# Nanobody variants against thymic parvalbumin

A lysine on a helix of the target, thymic parvalbumin, stood out in this site: the starting nanobody paired with its charge from CDR1 and packed against it from CDR3. None of these binders was made or assayed, so all structures and outcomes are predictions.

Target: MAITDILSAKDIESALSSCQAADSFNYKSFFSTVGLSSKTPDQIKKVFGILDQDKSGFIEEEELQLFLKNFSSSARVLTSAETKAFLAAGDTDGDGKIGVEEFQSLVKA

Starting nanobody: EVQLVESGGGVVQPGGSLRLSCAASGFFISDYDQYWYRQAAGIERELIASILINGLTNYVDSVKGRFTISRDNSENTMYLQMNSLRAEDTGLYYCASLLSYEEGGILRFKKYWGQGTLVTVSS

A model of the two together, with the target as the first chain:
Amino acid sequence: MAITDILSAKDIESALSSCQAADSFNYKSFFSTVGLSSKTPDQIKKVFGILDQDKSGFIEEEELQLFLKNFSSSARVLTSAETKAFLAAGDTDGDGKIGVEEFQSLVKA
Amino acid sequence: EVQLVESGGGVVQPGGSLRLSCAASGFFISDYDQYWYRQAAGIERELIASILINGLTNYVDSVKGRFTISRDNSENTMYLQMNSLRAEDTGLYYCASLLSYEEGGILRFKKYWGQGTLVTVSS
């Protein structure tokens, strides 16, 4: 399953263009602009599965740094500061990773 | 076999310049994104500069205007020009390349790292 089966290419392009500069990424605005915040829980879960590169059931810091790459291979990686802020927002139980339920809450935040 | 080898590190005075090189083999650097990271003692490795496939460059604020990432596709080598060096720039500098492939229609990534080259900025 490709991410474009769920999200439109136009929305992906808009979201990526808004955060091209280093340290300009904001997860709330990204999820809204890319159209993920308006999707069903099942659709959000499918996107989570794409982001979970090693199929561990969690998004870990290394995978989170590659977040934008999942939407376009030409996108940048997040800076360390962006990655840590994103992880802190999603890791509500403090275990250093984001599960599917935390991810769904993060998308709807 | 994918391999990245950094060189050009050394000891330099504050305000000085260094140029780091990262020679790649086993792939063409023009096909993938290229990165420089640095690691100060006791701190996690941090991204400082990137050059994307399309040539777009990005820098973190702490190096912006002082460091320039570039590549020479004919030599399969990427560079980091570091000017106006400060004591806080001291650390190990790593180049990295993010290779990609498709698996079942899903884009997958693998990051390859060099061994690191030490930059020491001290008077």
């Amino acid at each position: 399953m490709a991410i474009t089966d769920i999200l439109s290419a136009k929305d992906i392009e808009s979201a990526l263009s808004s955060c091209q500069a280093a340290d300009s990424f904001n997860y709330k605005s990204f999820f809204s602009t890319v159209g993920l915040s308006s999707k069903t829980p099942d659709q959000i879960k499918k996107v989570f599965g794409i982001l979970d590169q090693d199929k561990s059931g969690f998004i870990e810091e290394e995978e989170l740094q590659l977040f934008l790459k999942n939407f376009s291979s030409s996108a940048r990686v997040l800076t360390s500061a962006e990655t840590k802020a994103f992880l802190a927002a999603g890791d509500t139980d403090g275990d250093g990773k984001i599960g599917v339920e935390e991810f769904q809450s993060l998308v709807k935040a | 076999e994918v391999q990245l080898v950094e060189s050009g590190g050394g000891v330099v005075q504050p305000g000085g310049s260094l140029r780091l090189s990262c020679a790649a083999s086993g792939f063409f650097i023009s096909d993938y994104d290229q990165y420089w990271y640095r690691q100060a003692a006791g701190i996690e490795r941090e991204l400082i500069a990137s050059i994307l496939i399309n040539g777009l460059t990005n820098y973190v604020d702490s190096v912006k205007g002082r460091f320039t990432i570039s590549r020479d596709n004919s030599e399969n080598t990427m560079y980091l020009q570091m000017n106006s060096l400060r004591a806080e720039d001291t650390g190990l500098y790593y180049c990295a390349s993010l290779l990609s492939y498709e698996e079942g229609g899903i884009l997958r990534f693998k990051k390859y790292w060099g061994q690191g080259t030490l930059v020491t900025v001290s008077s």

Numbering is sequential along each chain rather than by an antibody scheme. Each step edited the template, the best binder so far.

## 1. p.Asn58Trp + p.Tyr59Trp

The edits p.Asn58Trp + p.Tyr59Trp were predicted to make the binder neither tighter nor looser than the template. In CDR2, Asn58 had grazed target Gln20, Ala21, Ala22 and Arg76, and Tyr59 had brushed Ala22. Trp58 packed against target Ala22 and Thr79, while Trp59 found no lasting partner. Neither edit was kept.

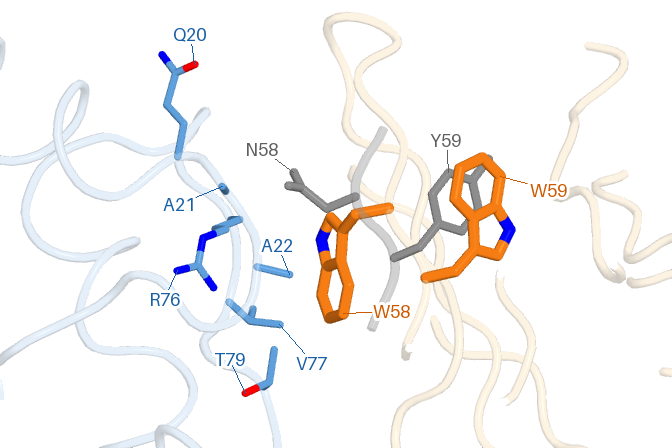
The p.Asn58Trp + p.Tyr59Trp edits near target Gln20, Ala22, Arg76 and Thr79, with old side chains gray, new ones orange and target residues blue. Each close-up shows one of several predicted models, with close polar atoms joined by dashes; the description keeps to bonds found in a majority of the models.

## 2. p.Asp33Trp

The edit p.Asp33Trp yielded a binder expected to grip less firmly than the template. Asp33 in CDR1 had formed a salt bridge with target Lys69, which a bulky, neutral indole cannot reproduce. The variant could not be placed reliably and was dropped.

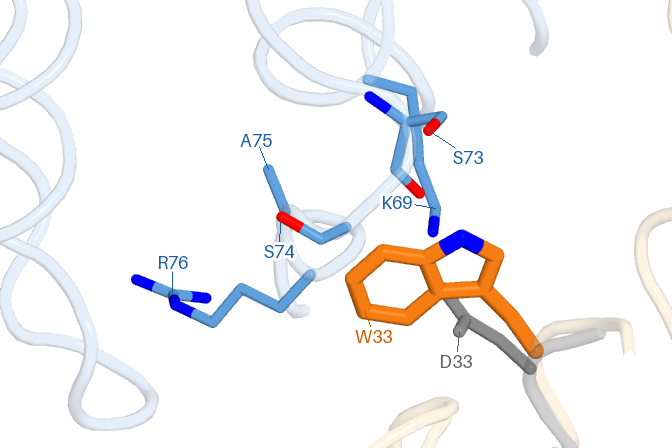
The p.Asp33Trp variant laid onto the earlier pose, beside target Lys69, Ser73 and Arg76.

## 3. p.Phe109Glu

Placed in the template, p.Phe109Glu shifted predicted binding unfavorably. Phe109 in CDR3 had rested against target Lys69 and made a backbone hydrogen bond to target Gln53. The discarded variant's pose was uncertain, but a carboxylate probably substituted poorly for a ring against the lysine's hydrocarbon stem.

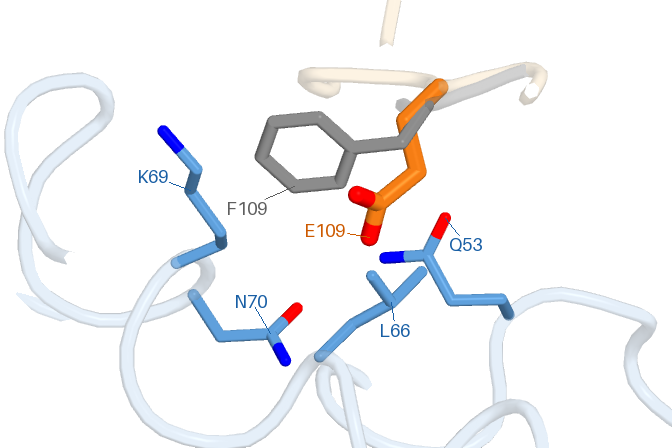
The p.Phe109Glu variant overlaid on the earlier pose, with target Gln53, Leu66 and Lys69.

## 4. p.Asp33Met

The edit p.Asp33Met made the modelled binder looser than the template and was not retained. No dependable pose emerged. Flexible methionine, like tryptophan, removed the charge facing target Lys69, suggesting that the lost salt bridge mattered beyond side-chain shape.

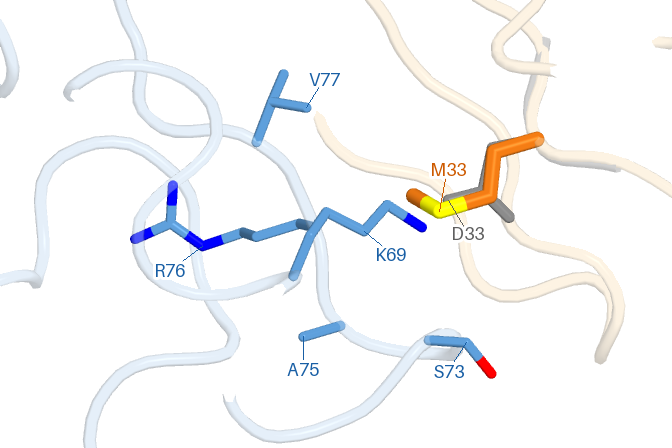
The p.Asp33Met variant laid onto the earlier pose, near target Lys69, Ser73 and Val77.

## 5. p.Leu98Ser

With p.Leu98Ser, the binder's computed grip was weaker than the template's. Leu98 in CDR3 had packed against target Leu66 and Lys69. Small, polar serine presumably could not cover that surface, although its placement was unresolved. Leucine stayed.

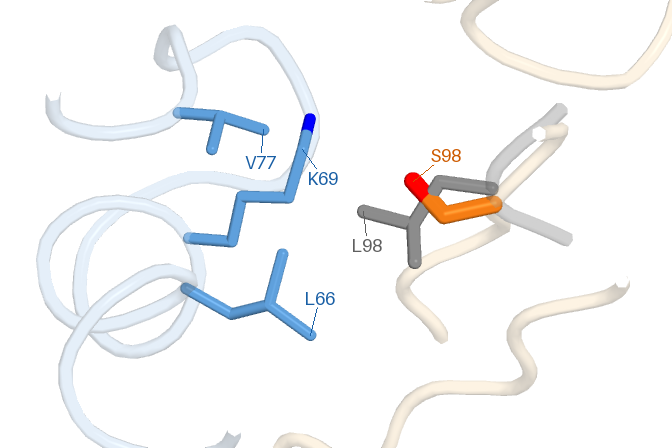
The p.Leu98Ser edit with target Leu66, Lys69 and Val77.

## 6. p.Leu107His

Introducing p.Leu107His into the template left predicted binding about where it was. This CDR3 position traded packing against target Ser73 for a backbone hydrogen bond to target Gln53, while binder Ile106 gained contact with target Met1. The changes may have offset each other, and the edit was set aside.

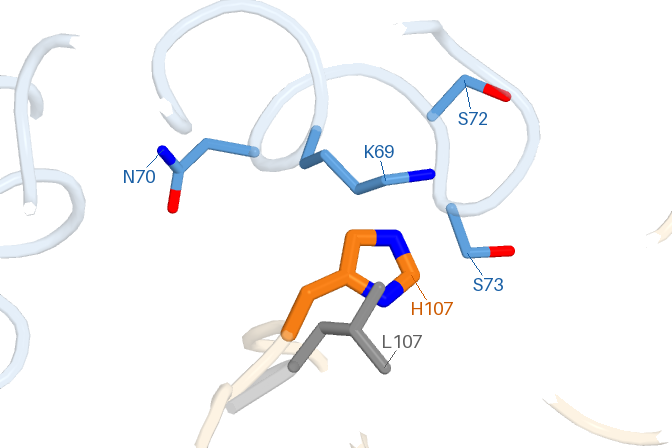
The p.Leu107His edit near target Lys69, Asn70, Ser72 and Ser73.

## 7. p.Asn58Phe

The edit p.Asn58Phe was predicted to make the binder tighter than the template. Where asparagine had only skimmed the surface, phenylalanine packed against target Gln20 and Arg76, whose long side chains offer a ring both methylene groups and flat ends. Tryptophan in step 1 had settled elsewhere, so fit probably counted more than bulk, though its accompanying edit clouded the comparison. Phe58 was carried forward.

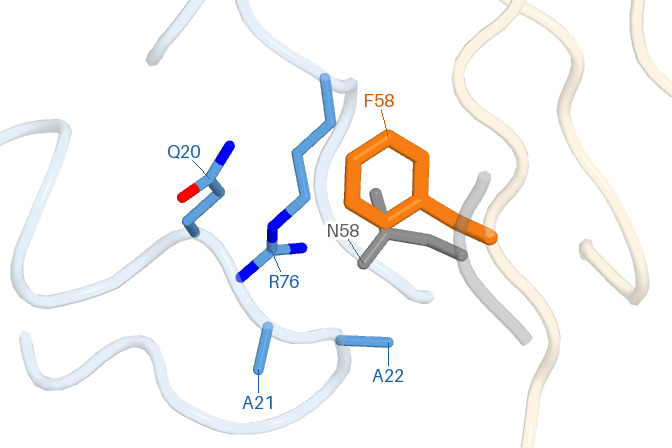
The p.Asn58Phe edit with target Gln20, Ala21, Ala22 and Arg76.

## 8. p.Phe109Thr

The edit p.Phe109Thr yielded a binder expected to hold far less firmly than the template. Its position on the target was unclear, but short, branched threonine probably could not replace the ring against target Lys69. It was discarded.

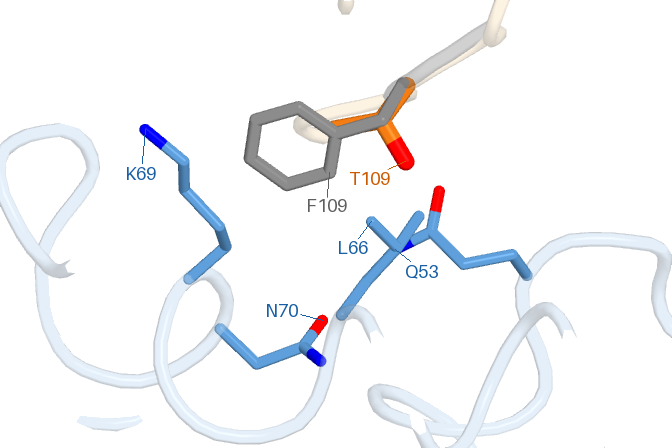
The p.Phe109Thr variant overlaid on the earlier pose, beside target Gln53, Leu66 and Lys69.

## 9. p.Phe109Lys

In the template, p.Phe109Lys shifted computed binding sharply for the worse and was rejected. The model gave no trustworthy arrangement. Besides removing the aromatic face, the edit would have put a positive charge beside target Lys69, a plausible source of repulsion.

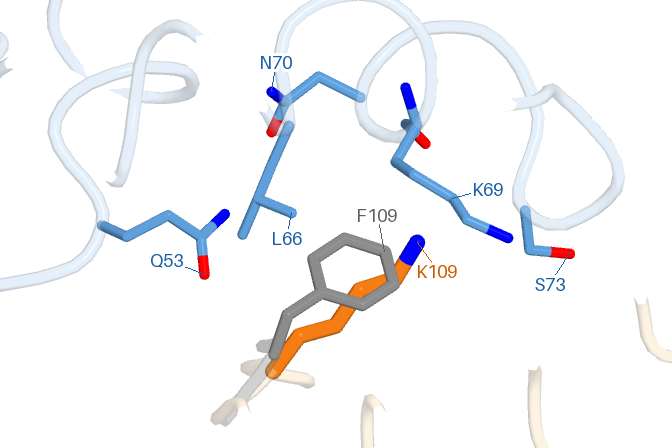
The p.Phe109Lys variant laid onto the earlier pose, with target Gln53, Leu66, Lys69 and Ser73.

## 10. p.Asp33Thr + p.Leu56Thr

Together, p.Asp33Thr + p.Leu56Thr made the modelled binder much looser than the template. Asp33 had paired with target Lys69, whereas Leu56 in CDR2 had only grazed target Gln20, and neither threonine could be located with confidence. Losing the salt bridge would fit steps 2 and 4, but the edits were not separated. Both were dropped.

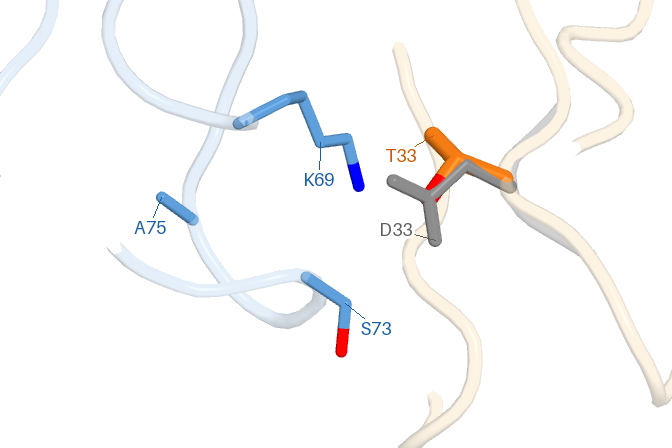
The p.Asp33Thr edit overlaid on the earlier pose, near target Lys69, Ser73 and Ala75.

## 11. p.Phe109Tyr

The edit p.Phe109Tyr gave a binder predicted to grip more firmly than the template. Tyrosine kept the packing against target Lys69 and reached target Leu66, although the backbone hydrogen bond to target Gln53 was no longer seen. A ring with a polar tip may have suited this partly hydrophobic, partly charged surface. Tyr109 joined the template.

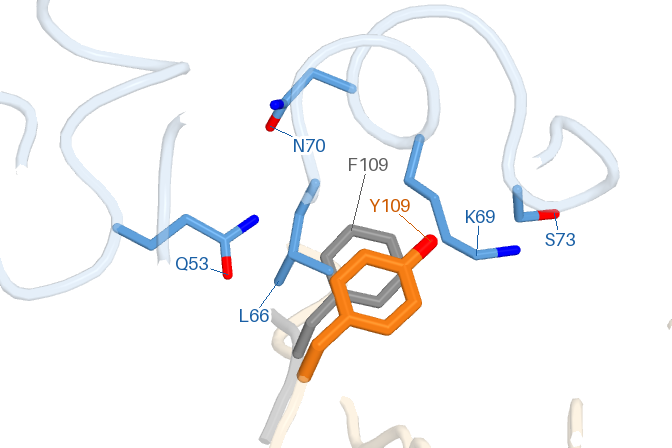
The p.Phe109Tyr edit with target Gln53, Leu66 and Lys69.

## 12. p.Lys111Trp

Placed in the template, p.Lys111Trp left expected binding essentially unchanged. Lys111 in CDR3 had hydrogen-bonded to target Gln65, while tryptophan lay against target Leu66 and Val77. The nonpolar contact perhaps only repaid the lost bond, and the edit was not kept.

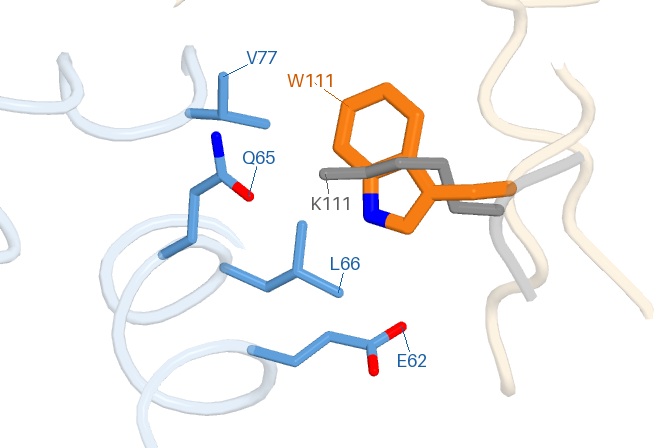
The p.Lys111Trp edit near target Glu62, Gln65, Leu66 and Val77.

## 13. p.Tyr109Arg

The edit p.Tyr109Arg was computed to make the binder far looser than the template. It removed the ring lying against target Leu66 and Lys69, and no reliable pose remained. As in step 9, lost packing and like charges were plausible causes. Tyrosine stayed.

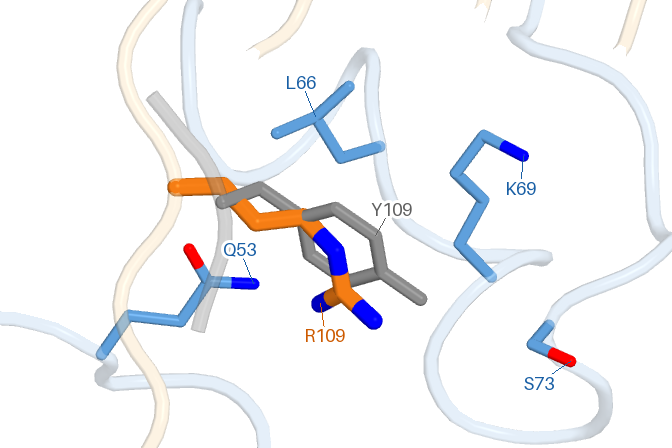
The p.Tyr109Arg variant laid onto the earlier pose, beside target Gln53, Leu66 and Lys69.

## 14. p.Lys111Phe

The edit p.Lys111Phe yielded a binder predicted to grip about as firmly as the template. It exchanged the hydrogen bond to target Gln65 for packing against target Leu66. Meanwhile, binder Tyr109 lost target Leu66 and gained Ser73, and binder Leu52 lost its packing against target Arg76. Contact seemed merely redistributed, and the template stood.

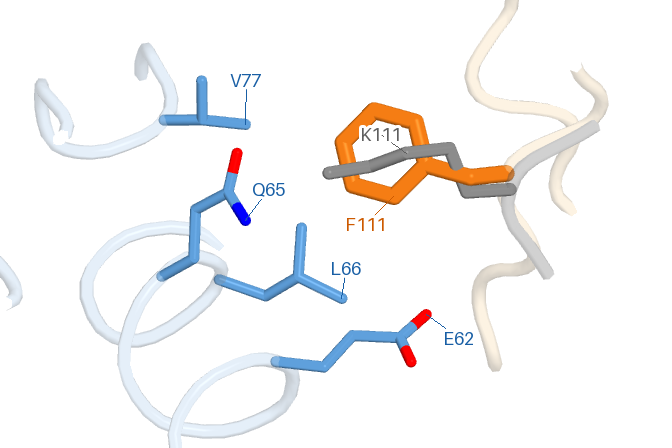
The p.Lys111Phe edit with target Glu62, Gln65, Leu66 and Val77.

## 15. p.Tyr35Gln + p.Lys111Phe

Added to the template, p.Tyr35Gln + p.Lys111Phe shifted modelled binding favorably, and both were kept. In CDR1, Tyr35 had packed against target Val77, which Gln35 scarcely reached. Phe111 replaced the lysine's hydrogen bond with packing along target Glu62, Gln65 and Leu66. Binder Leu98 lost its packing against target Lys69, as did binder Tyr109 against target Leu66.

Since Phe111 alone had been neutral, Gln35 made the difference in this setting, perhaps by giving that ring room to settle along the helix. Gln35 was never tried alone.

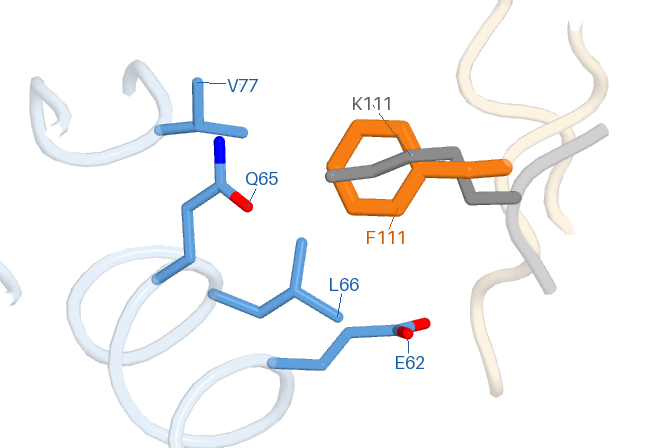
The p.Lys111Phe edit of this pair, near target Glu62, Gln65, Leu66 and Val77.

## 16. p.Phe111Leu

The edit p.Phe111Leu was expected to make the binder looser than the template and was dropped. Phenylalanine had spanned target Glu62, Gln65 and Leu66, whereas leucine only brushed Gln65. Hydrophobicity apparently did not suffice without the ring's reach and flat face.

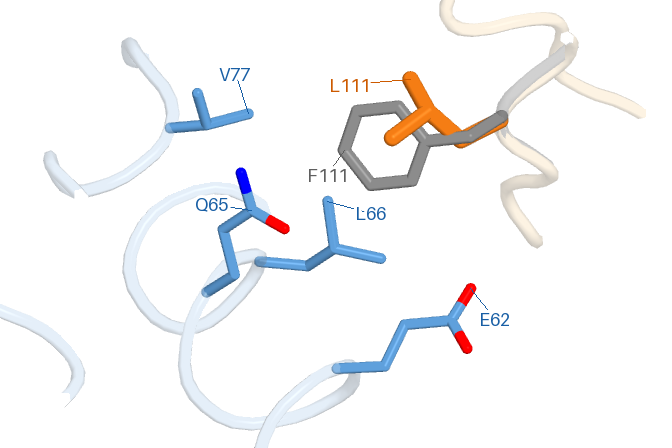
The p.Phe111Leu edit beside target Glu62, Gln65, Leu66 and Val77.

## The resulting design

The best design came from step 15 and carried p.Tyr35Gln + p.Asn58Phe + p.Phe109Tyr + p.Lys111Phe. Its predicted binding was far better than the starting nanobody's, with moderate confidence in the modelled interface.

Final nanobody: EVQLVESGGGVVQPGGSLRLSCAASGFFISDYDQQWYRQAAGIERELIASILINGLTFYVDSVKGRFTISRDNSENTMYLQMNSLRAEDTGLYYCASLLSYEEGGILRYKFYWGQGTLVTVSS

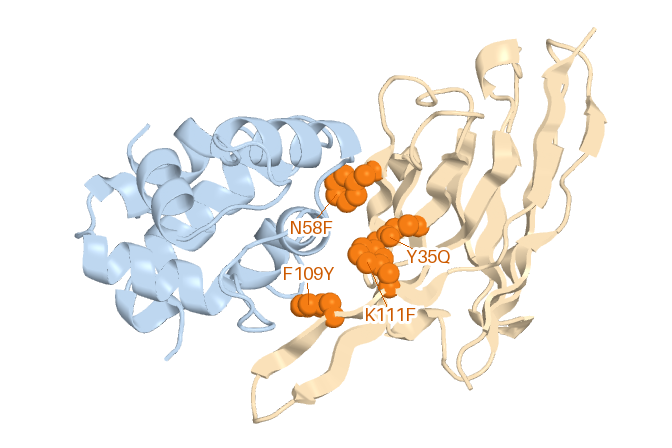
The whole final complex, with the target pale blue, the binder pale orange and side chains that differ from the start as orange spheres.

## What the target wanted

The predictions favored a binder that met target Lys69 with both charge and packing: aspartate at binder position 33 and an aromatic ring at 109, preferably tyrosine. Nearby, they favored binder Leu98 against target Leu66, and binder Phe111 along target Glu62, Gln65 and Leu66 when accompanied by binder Gln35. Binder Phe58 added packing against target Arg76.

They disfavored neutral replacements for binder Asp33, serine at 98, charged or small polar side chains at 109, and leucine in place of Phe111. Bulk alone earned no predicted gain, as the tryptophans at binder positions 58 and 59 together, and at 111, showed.